# Side-chain substitutions in a minibinder against ribosomal protein uL10

The starting design is a 63-residue helical minibinder, modelled against bacterial large ribosomal subunit protein uL10, possibly a single domain of it.

Target sequence: MKKEQKVESIRDIKEMLDSSEAIYFTDFTGLTVEEVNELRSEFYKSGLKYKVLKNTLTVRALKETDKYSSHFEKLDEMLNGPTGVVFAKENPVAPAKILKKFFDKIERPKLKIAIVENEAYDSKQLNTLASLPTKEEVIASILGSLDSPVSGIVGSINAVMRDLSSVIEEAAKKRAA

Starting design: QPHSTYPLSAYQNAAYMMLLDMKERNGRARRLYDRLMAALDDPERMDRILREAMALYDELYPQ

Here is the predicted structure of the unmutated complex.
């Protein structure tokens, strides 16, 4: 029973990692009960899962997940303390917008690292991530002048998301320089 | 407001988030949650209740 429960927990974490377009790792030290309730409510309203997981189980699930293998060493390094994890199945930038909203108001929680479309972003890049349009905003912009087949719309949305990820990386390099 | 402005440690926040997950499926967790909500102005009682919540979590989800 105990061994079976542990294996099931790792499987659950792996499923969340595999199905996510983005994952965000946060330091939630210093939040009050009321602030935790607010933060969880905001994530819930956006269809996001925010969970505190045992680091040992998360590390083991990451080892079993090919999707994040290129970032494993960074992720293992930052899983060195209590960490809240946001799983974004859709809307890979929605967690950044919520985290920025709270950080601007109370300076908590702090972003440790985010993996968005297989690129790693640190806390200094949070403002840039939060400025990106959501999938809904991109779709609304495209549909405002719709003349193309549905398959073309889907391809355009994916390309815009990839191009914006590249722009975030270049902007971060310029600010760091 | 008569609620706590007390910042929670990472341990306490983890215990609270785990308690929120457990309280819908476990009667002991629900009672701990109710006690916690009655103790928001008492950091020592909050800490004791959150330690009980973490212990309950480890009992329900052993390593």
């Amino acid at each position: 029973m105990k061994k079976e429960q542990k294996v099931e927990s790792i499987r659950d974490i792996k499923e969340m990692l595999d199905s996510s377009e983005a994952i965000y790792f946060t330091d939630f030290t210093g939040l009050t009960v009321e602030e935790v309730n607010e933060l969880r409510s905001e994530f819930y309203k956006s269809g996001l899962k925010y969970k505190v997981l045992k680091n040992t189980l998360t590390v083991r699930a990451l080892k079993e997940t090919d999707k994040y293998s290129s970032h494993f060493e960074k992720l293992d390094e930052m899983l060195n303390g209590p960490t809240g994890v946001v799983f974004a199945k859709e809307n890979p930038v929605a967690p950044a917008k919520i985290l920025k909203k709270f950080f601007d108001k109370i300076e908590r929680p702090k972003l440790k690292i985010a993996i968005v479309e297989n690129e790693a972003y640190d806390s200094k890049q949070l403002n840039t991530l939060a400025s990106l349009p959501t999938k809904e905003e991109v779709i609304a912009s495209i549909l405002g002048s719709l003349d193309s087949p549905v398959s073309g719309i889907v391809g355009s949305i994916n390309a815009v998301m990839r191009d914006l990820s590249s722009v975030i990386e270049e902007a971060a390099k310029k600010r760091a320089a | 407001q008569p609620h706590s402005t007390y910042p929670l440690s990472a341990y306490q926040n983890a215990a609270y988030m785990m308690l929120l997950d457990m309280k819908e499926r476990n009667g002991r967790a629900r009672r701990l949650y109710d006690r916690l909500m009655a103790a928001l102005d008492d950091p020592e009682r909050m800490d004791r209740i959150l330690r009980e919540a973490m212990a309950l979590y480890d009992e329900l989800y052993p390593q």

The binder lays its first helix across the target, with N13 hydrogen-bonded to the backbone of target F28 and L31, Y16 against target V33, V36 and N37, and M17 against target V36, Y50 and V52. Binder D21 forms salt bridges with target R40 and K51. Ahead of this helix, binder L8 pairs its backbone with target G30 and L31, while Y57 and D58 of the binder's third helix meet target K54.

All structures and binding outcomes here come from computational prediction rather than measurement. Each step alters the reference, meaning the best design so far, and is judged against it.

## Step 1: M18F

M18F is predicted to bind far better and becomes the reference. The methionine, in the first helix, rests against target V52, whereas the phenylalanine keeps no consistent contact with the target. The contacts therefore leave the gain unexplained.

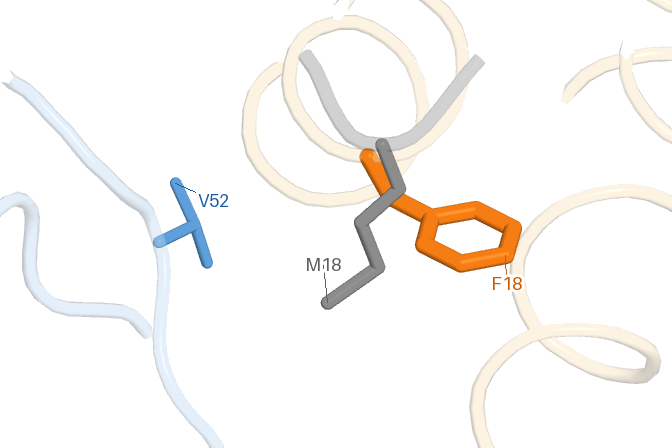
M18F beside target V52, with the old side chain in gray, the new one in orange and target residues in blue. Here and below, any dashes link polar atoms that lie close in one sampled model; the discussion ignores those that don't recur across predictions.

## Step 2: N13Q

With N13Q, predicted affinity is far lower. The asparagine lies against target F28 and hydrogen-bonds to the backbone of F28 and L31, but the glutamine variant cannot be placed reliably. Its extra methylene may make it too long for the space beside this target loop.

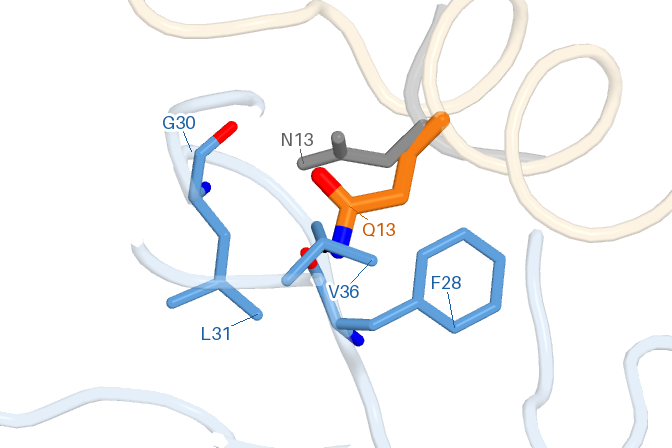
N13Q with target F28, G30, L31 and V36.

## Step 3: Y11H/Q63D

Y11H/Q63D is predicted to stabilize the complex, and both substitutions are carried forward. In the first helix, histidine settles against target P82, which tyrosine only grazed. At the C-terminus, a glutamine that brushed target K6, K54 and T56 gives way to an aspartate that forms a salt bridge with K54 and a hydrogen bond with T56. Either the closer fit or the charge pairing could contribute.

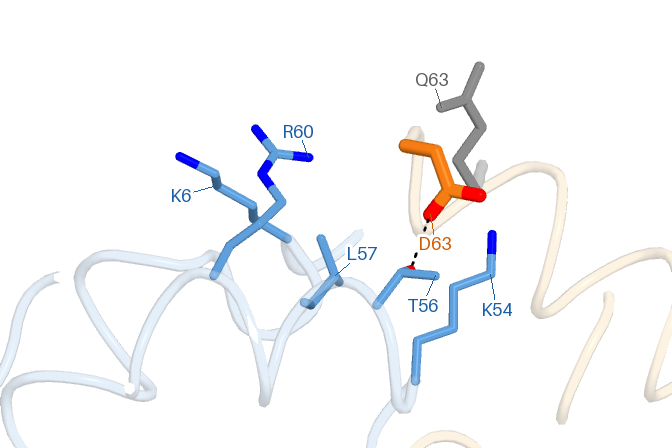
Q63D with target K6, K54, T56, L57 and R60.

## Step 4: L20E

L20E brings a predicted loss. Leucine, in the first helix, lies against target R40, while glutamate only skims N37 and R40 and forms no salt bridge. Elsewhere, binder M17 reaches target V36 and binder D63 loses its bond to target T56. Arginine has a long aliphatic stem, and covering it seems more useful here than offering an opposite charge.

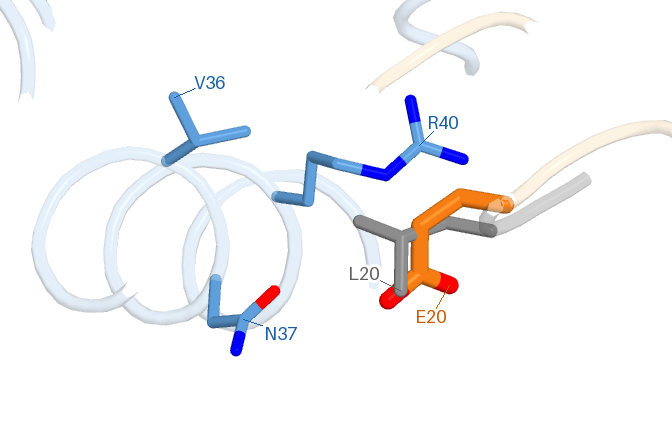
L20E with target V36, N37 and R40.

## Step 5: A38R

A38R leaves predicted affinity essentially unchanged and is not kept. Neither side chain engages the target from this position in the second helix. Binder R25 comes near the like charge of target K51, without evident cost.

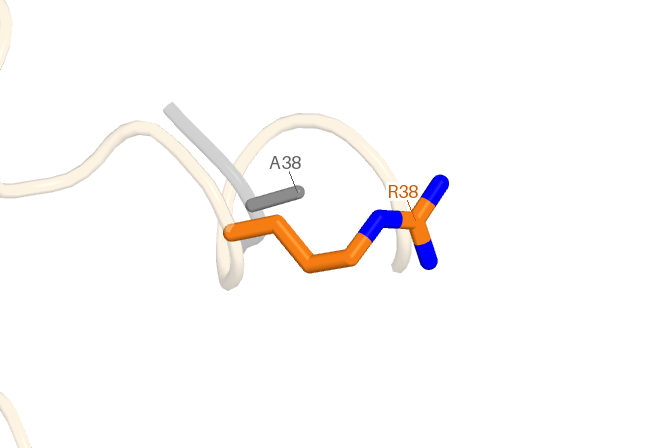
A38R, with no target residue near enough to be drawn.

## Step 6: D63F

D63F is predicted to bind about as well as the reference, which retains aspartate. The terminal residue trades its polar bonds with target K54 and T56 for nonpolar contact with target L57. Binder H3 also meets target E34, binder R25 approaches target K51, and binder N13 leaves target L31. The terminal salt bridge thus appears replaceable.

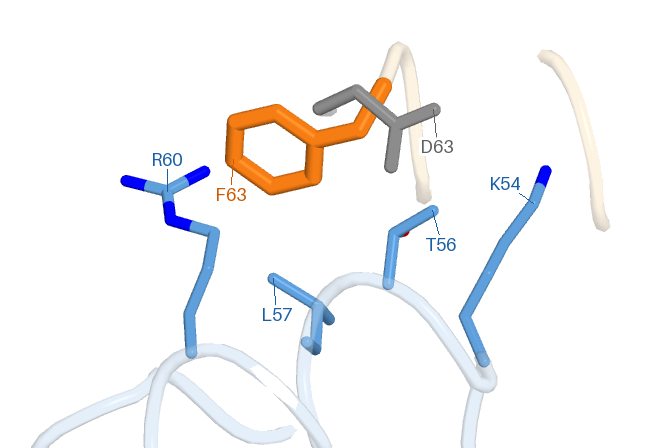
D63F with target K54, T56, L57 and R60.

## Step 7: N13V

N13V yields a predicted gain and enters the reference. Valine gives up the hydrogen bonds to the target backbone and the contact with L31, keeping only contact with target F28. A buried amide must shed water to form its bonds, so a compact hydrocarbon may be the better partner for this aromatic ring. That reading also fits the result with the longer, polar glutamine.

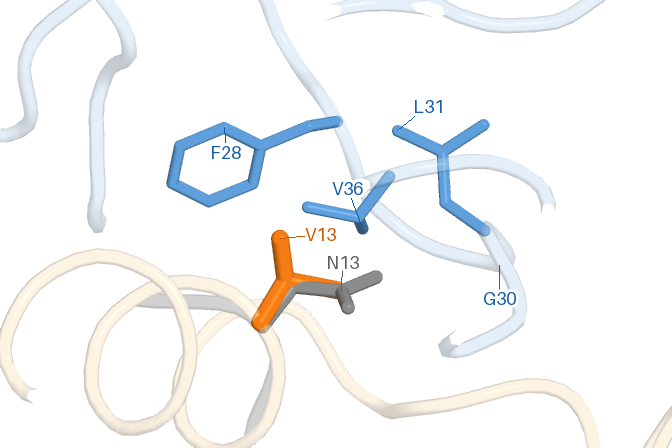
N13V with target F28, G30, L31 and V36.

## Step 8: A14S/Y57D

The pair A14S/Y57D is neutral in the prediction and is set aside. Serine touches target F28 as alanine did. In the third helix, tyrosine lies along target K54 and hydrogen-bonds to its backbone, whereas aspartate hardly reaches it. Binder D63 also loses its salt bridge to K54, while binder M17 gains contact with target R40. The contacts around K54 may be dispensable, although compensation cannot be excluded.

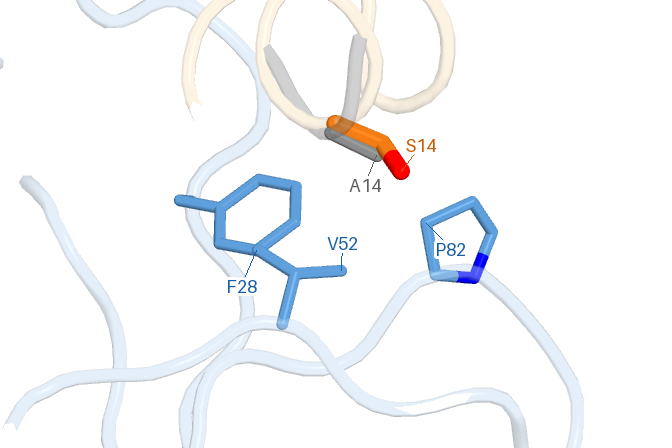
A14S with target F28, V52 and P82.

## Step 9: S4Y/L8I

S4Y/L8I is predicted to destabilize the complex severely. In the reference's N-terminal loop, S4 hydrogen-bonds to target E34, and L8 adds side-chain contact with target L31 and T32 to its backbone pairing. No dependable arrangement emerges for the variant. Isoleucine's branch near the backbone could disturb the pairing, or tyrosine could be too bulky, but their effects cannot be separated.

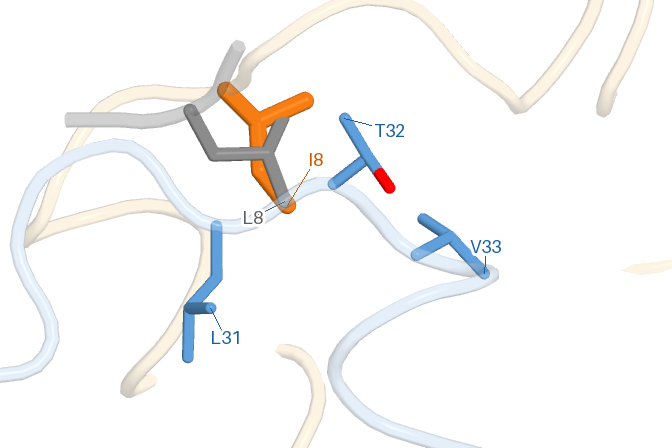
L8I with target L31, T32 and V33.

## Step 10: V13I

Predicted affinity is lower with V13I. Isoleucine touches target T29, L31 and V36 as well as F28, yet contact with F28 shifts from binder A14 to binder A10. The added carbon may nudge the helix out of its preferred seat. As with glutamine, the site seems to resist a larger side chain, even one that touches more of the target.

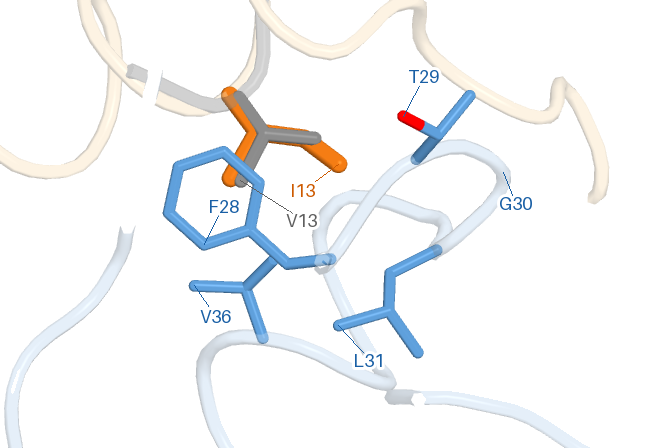
V13I with target F28, T29, G30, L31 and V36.

## Step 11: T5Q

T5Q makes no appreciable difference to predicted binding, so threonine stays. It only grazes target T32, while glutamine hydrogen-bonds to target E34. Such a bond from a loop probably gains little over the bonds both partners can make with water.

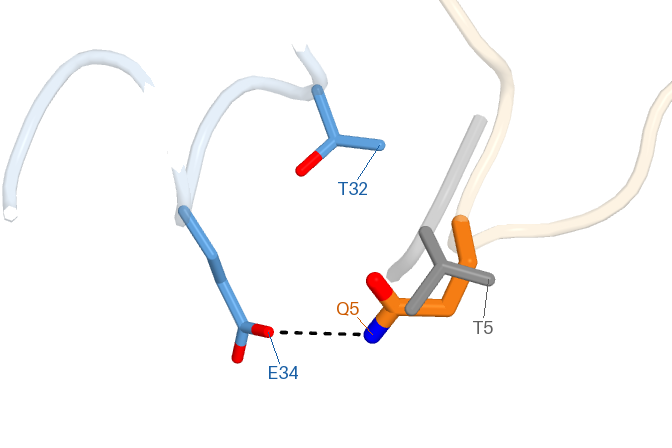
T5Q with target T32 and E34.

## Step 12: S4R

For S4R, predicted affinity again matches the reference, which stands. Serine's hydrogen bond to target E34 is replaced by a salt bridge and closer contact with that residue, plus a backbone hydrogen bond to target T32. The cost of ordering a long, flexible side chain may cancel these additions.

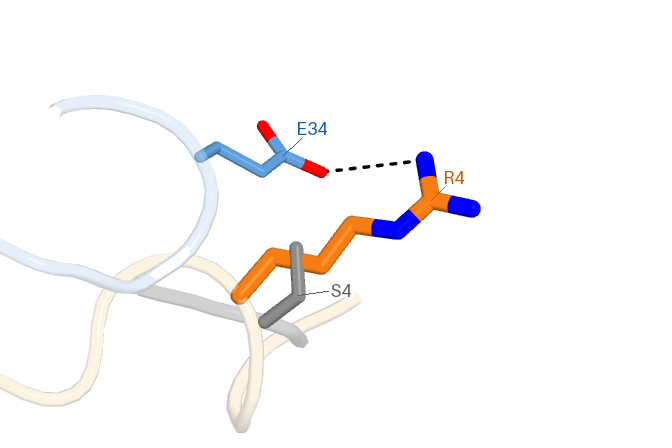
S4R with target E34.

## Step 13: A10D/D21L

A10D/D21L produces a large predicted loss. Binder A10 normally sits against target P82, and binder D21 bridges target R40 and K51, but the variant's position on the target is uncertain. The pair puts a charge at a nonpolar contact and removes one from between two basic residues. Either could be damaging, and neither is tested alone.

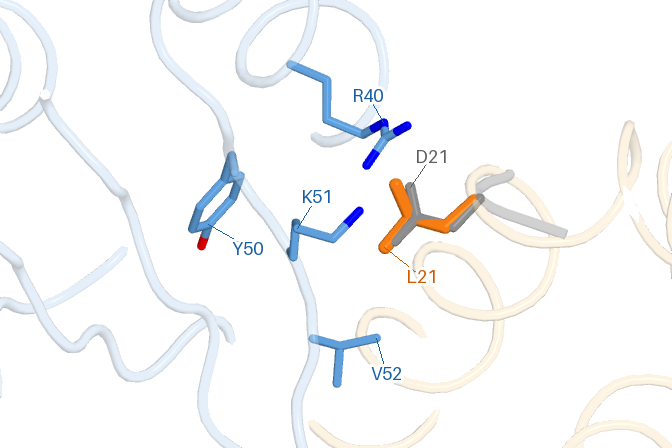
D21L, with the variant laid onto the earlier design's pose, beside target R40, Y50, K51 and V52.

## Step 14: L8K

L8K is predicted to bind far worse. Lysine preserves the backbone pairing with target G30 and L31 but loses leucine's side-chain contacts with L31 and T32. Binder L40 also parts from target V33, although binder V13 gains target L31. Backbone pairing alone appears insufficient, and a charged side chain probably suits this largely nonpolar patch poorly.

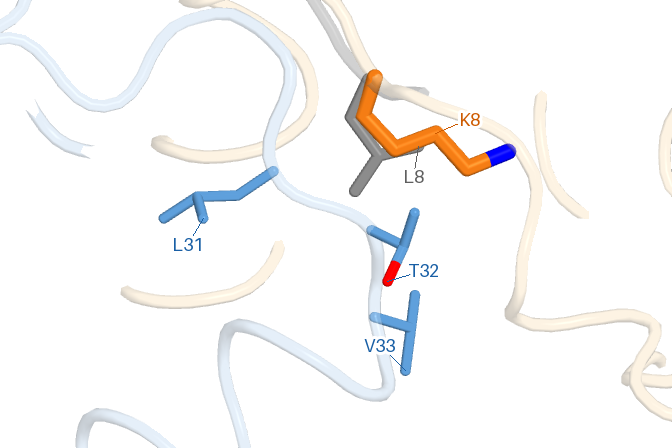
L8K with target L31, T32 and V33.

## Step 15: R25Y

R25Y gives neither a predicted gain nor a loss and is dropped. Arginine, in the loop after the first helix, has no lasting partner on the target, while tyrosine reaches target K6. This peripheral contact seems to add little.

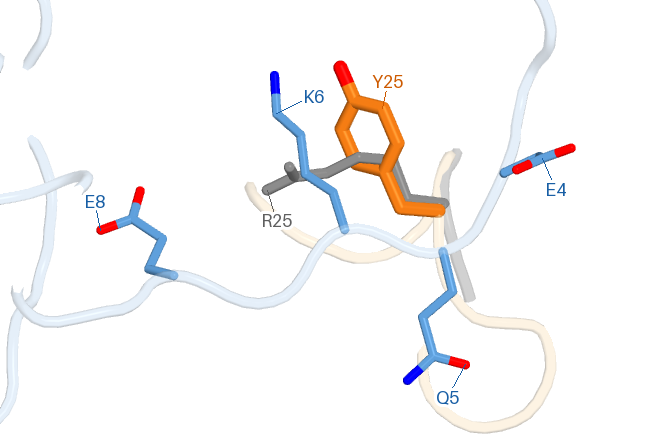
R25Y with target E4, Q5, K6 and E8.

## Step 16: L8F/F18K

L8F/F18K is predicted to bind much like the reference and is not adopted. Phenylalanine at position 8 keeps the backbone pairing and leans on target V33 instead of L31 and T32, consistent with a preference for nonpolar bulk. Lysine at position 18 lies against target V52, which F18 scarcely touches. Binder D63 draws against target K54 as binder Y57 loses its bond to that residue's backbone. Opposing effects could be hidden, but the ring at position 18 is apparently not essential in this setting.

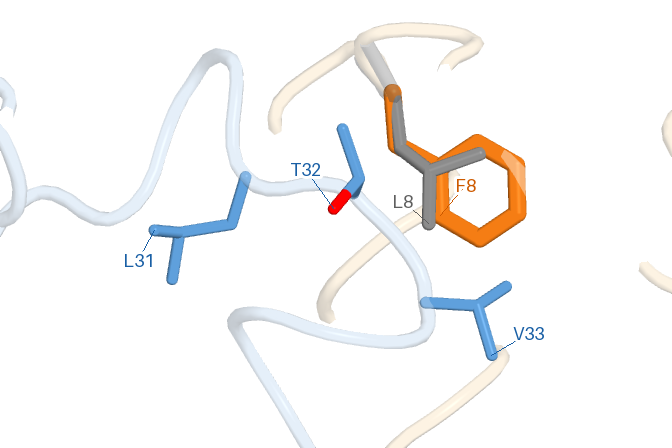
L8F with target L31, T32 and V33.

## Step 17: M17S

M17S is predicted to destabilize the complex. Methionine extends from the first helix across target F28, Y50, K51 and V52, whereas serine reaches only V52. Binder L8 and V13 pick up target V33 and V36, respectively, but this seems not to make up for leaving a hydrophobic surface uncovered.

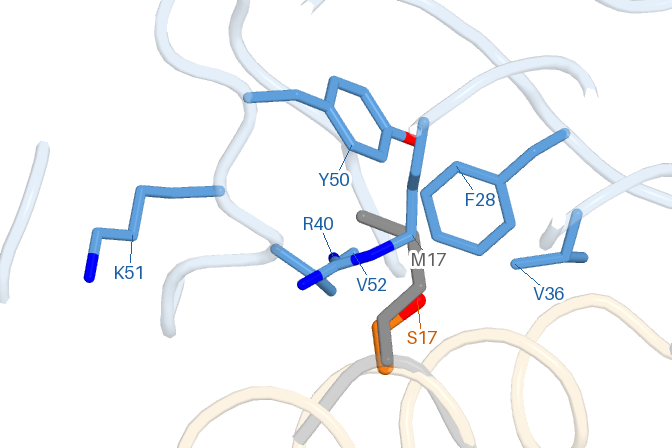
M17S with target F28, V36, R40, Y50, K51 and V52.

## The final design and the target's preferences

The best design is the reference from step 7, carrying Y11H/N13V/M18F/Q63D. It is predicted to bind far better than the start, with a confidently modelled interface.

Final design: QPHSTYPLSAHQVAAYMFLLDMKERNGRARRLYDRLMAALDDPERMDRILREAMALYDELYPD

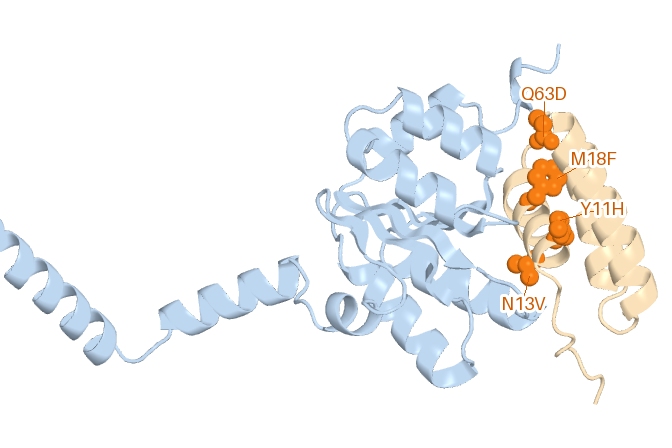
The final complex, with the target in pale blue, the binder in pale orange and side chains that differ from the start as orange spheres.

The predictions favor a nonpolar core formed by the binder's first helix and the loop before it. Binder position 13 does best with compact valine against target F28, position 17 with a long hydrophobic side chain reaching target Y50 and V52, and position 20 with leucine along target R40. Position 8 pairs with the target backbone at G30 and L31 and favors leucine, with phenylalanine tolerated in one combination. Binder Y16 holds its contacts with target V33, V36 and N37 but is never varied.

Phenylalanine at binder position 18 gives the largest predicted gain, for reasons the contacts do not reveal, and H11 and D63 are favored as a pair. Binder A10 against target P82 and D21 between target R40 and K51 are best retained, although the evidence concerns them jointly.

The predictions argue against lysine at binder position 8, glutamine or isoleucine at 13, serine at 17, glutamate at 20, and the combination S4Y/L8I. Extra peripheral contacts with target E34 or K6 bring no predicted benefit.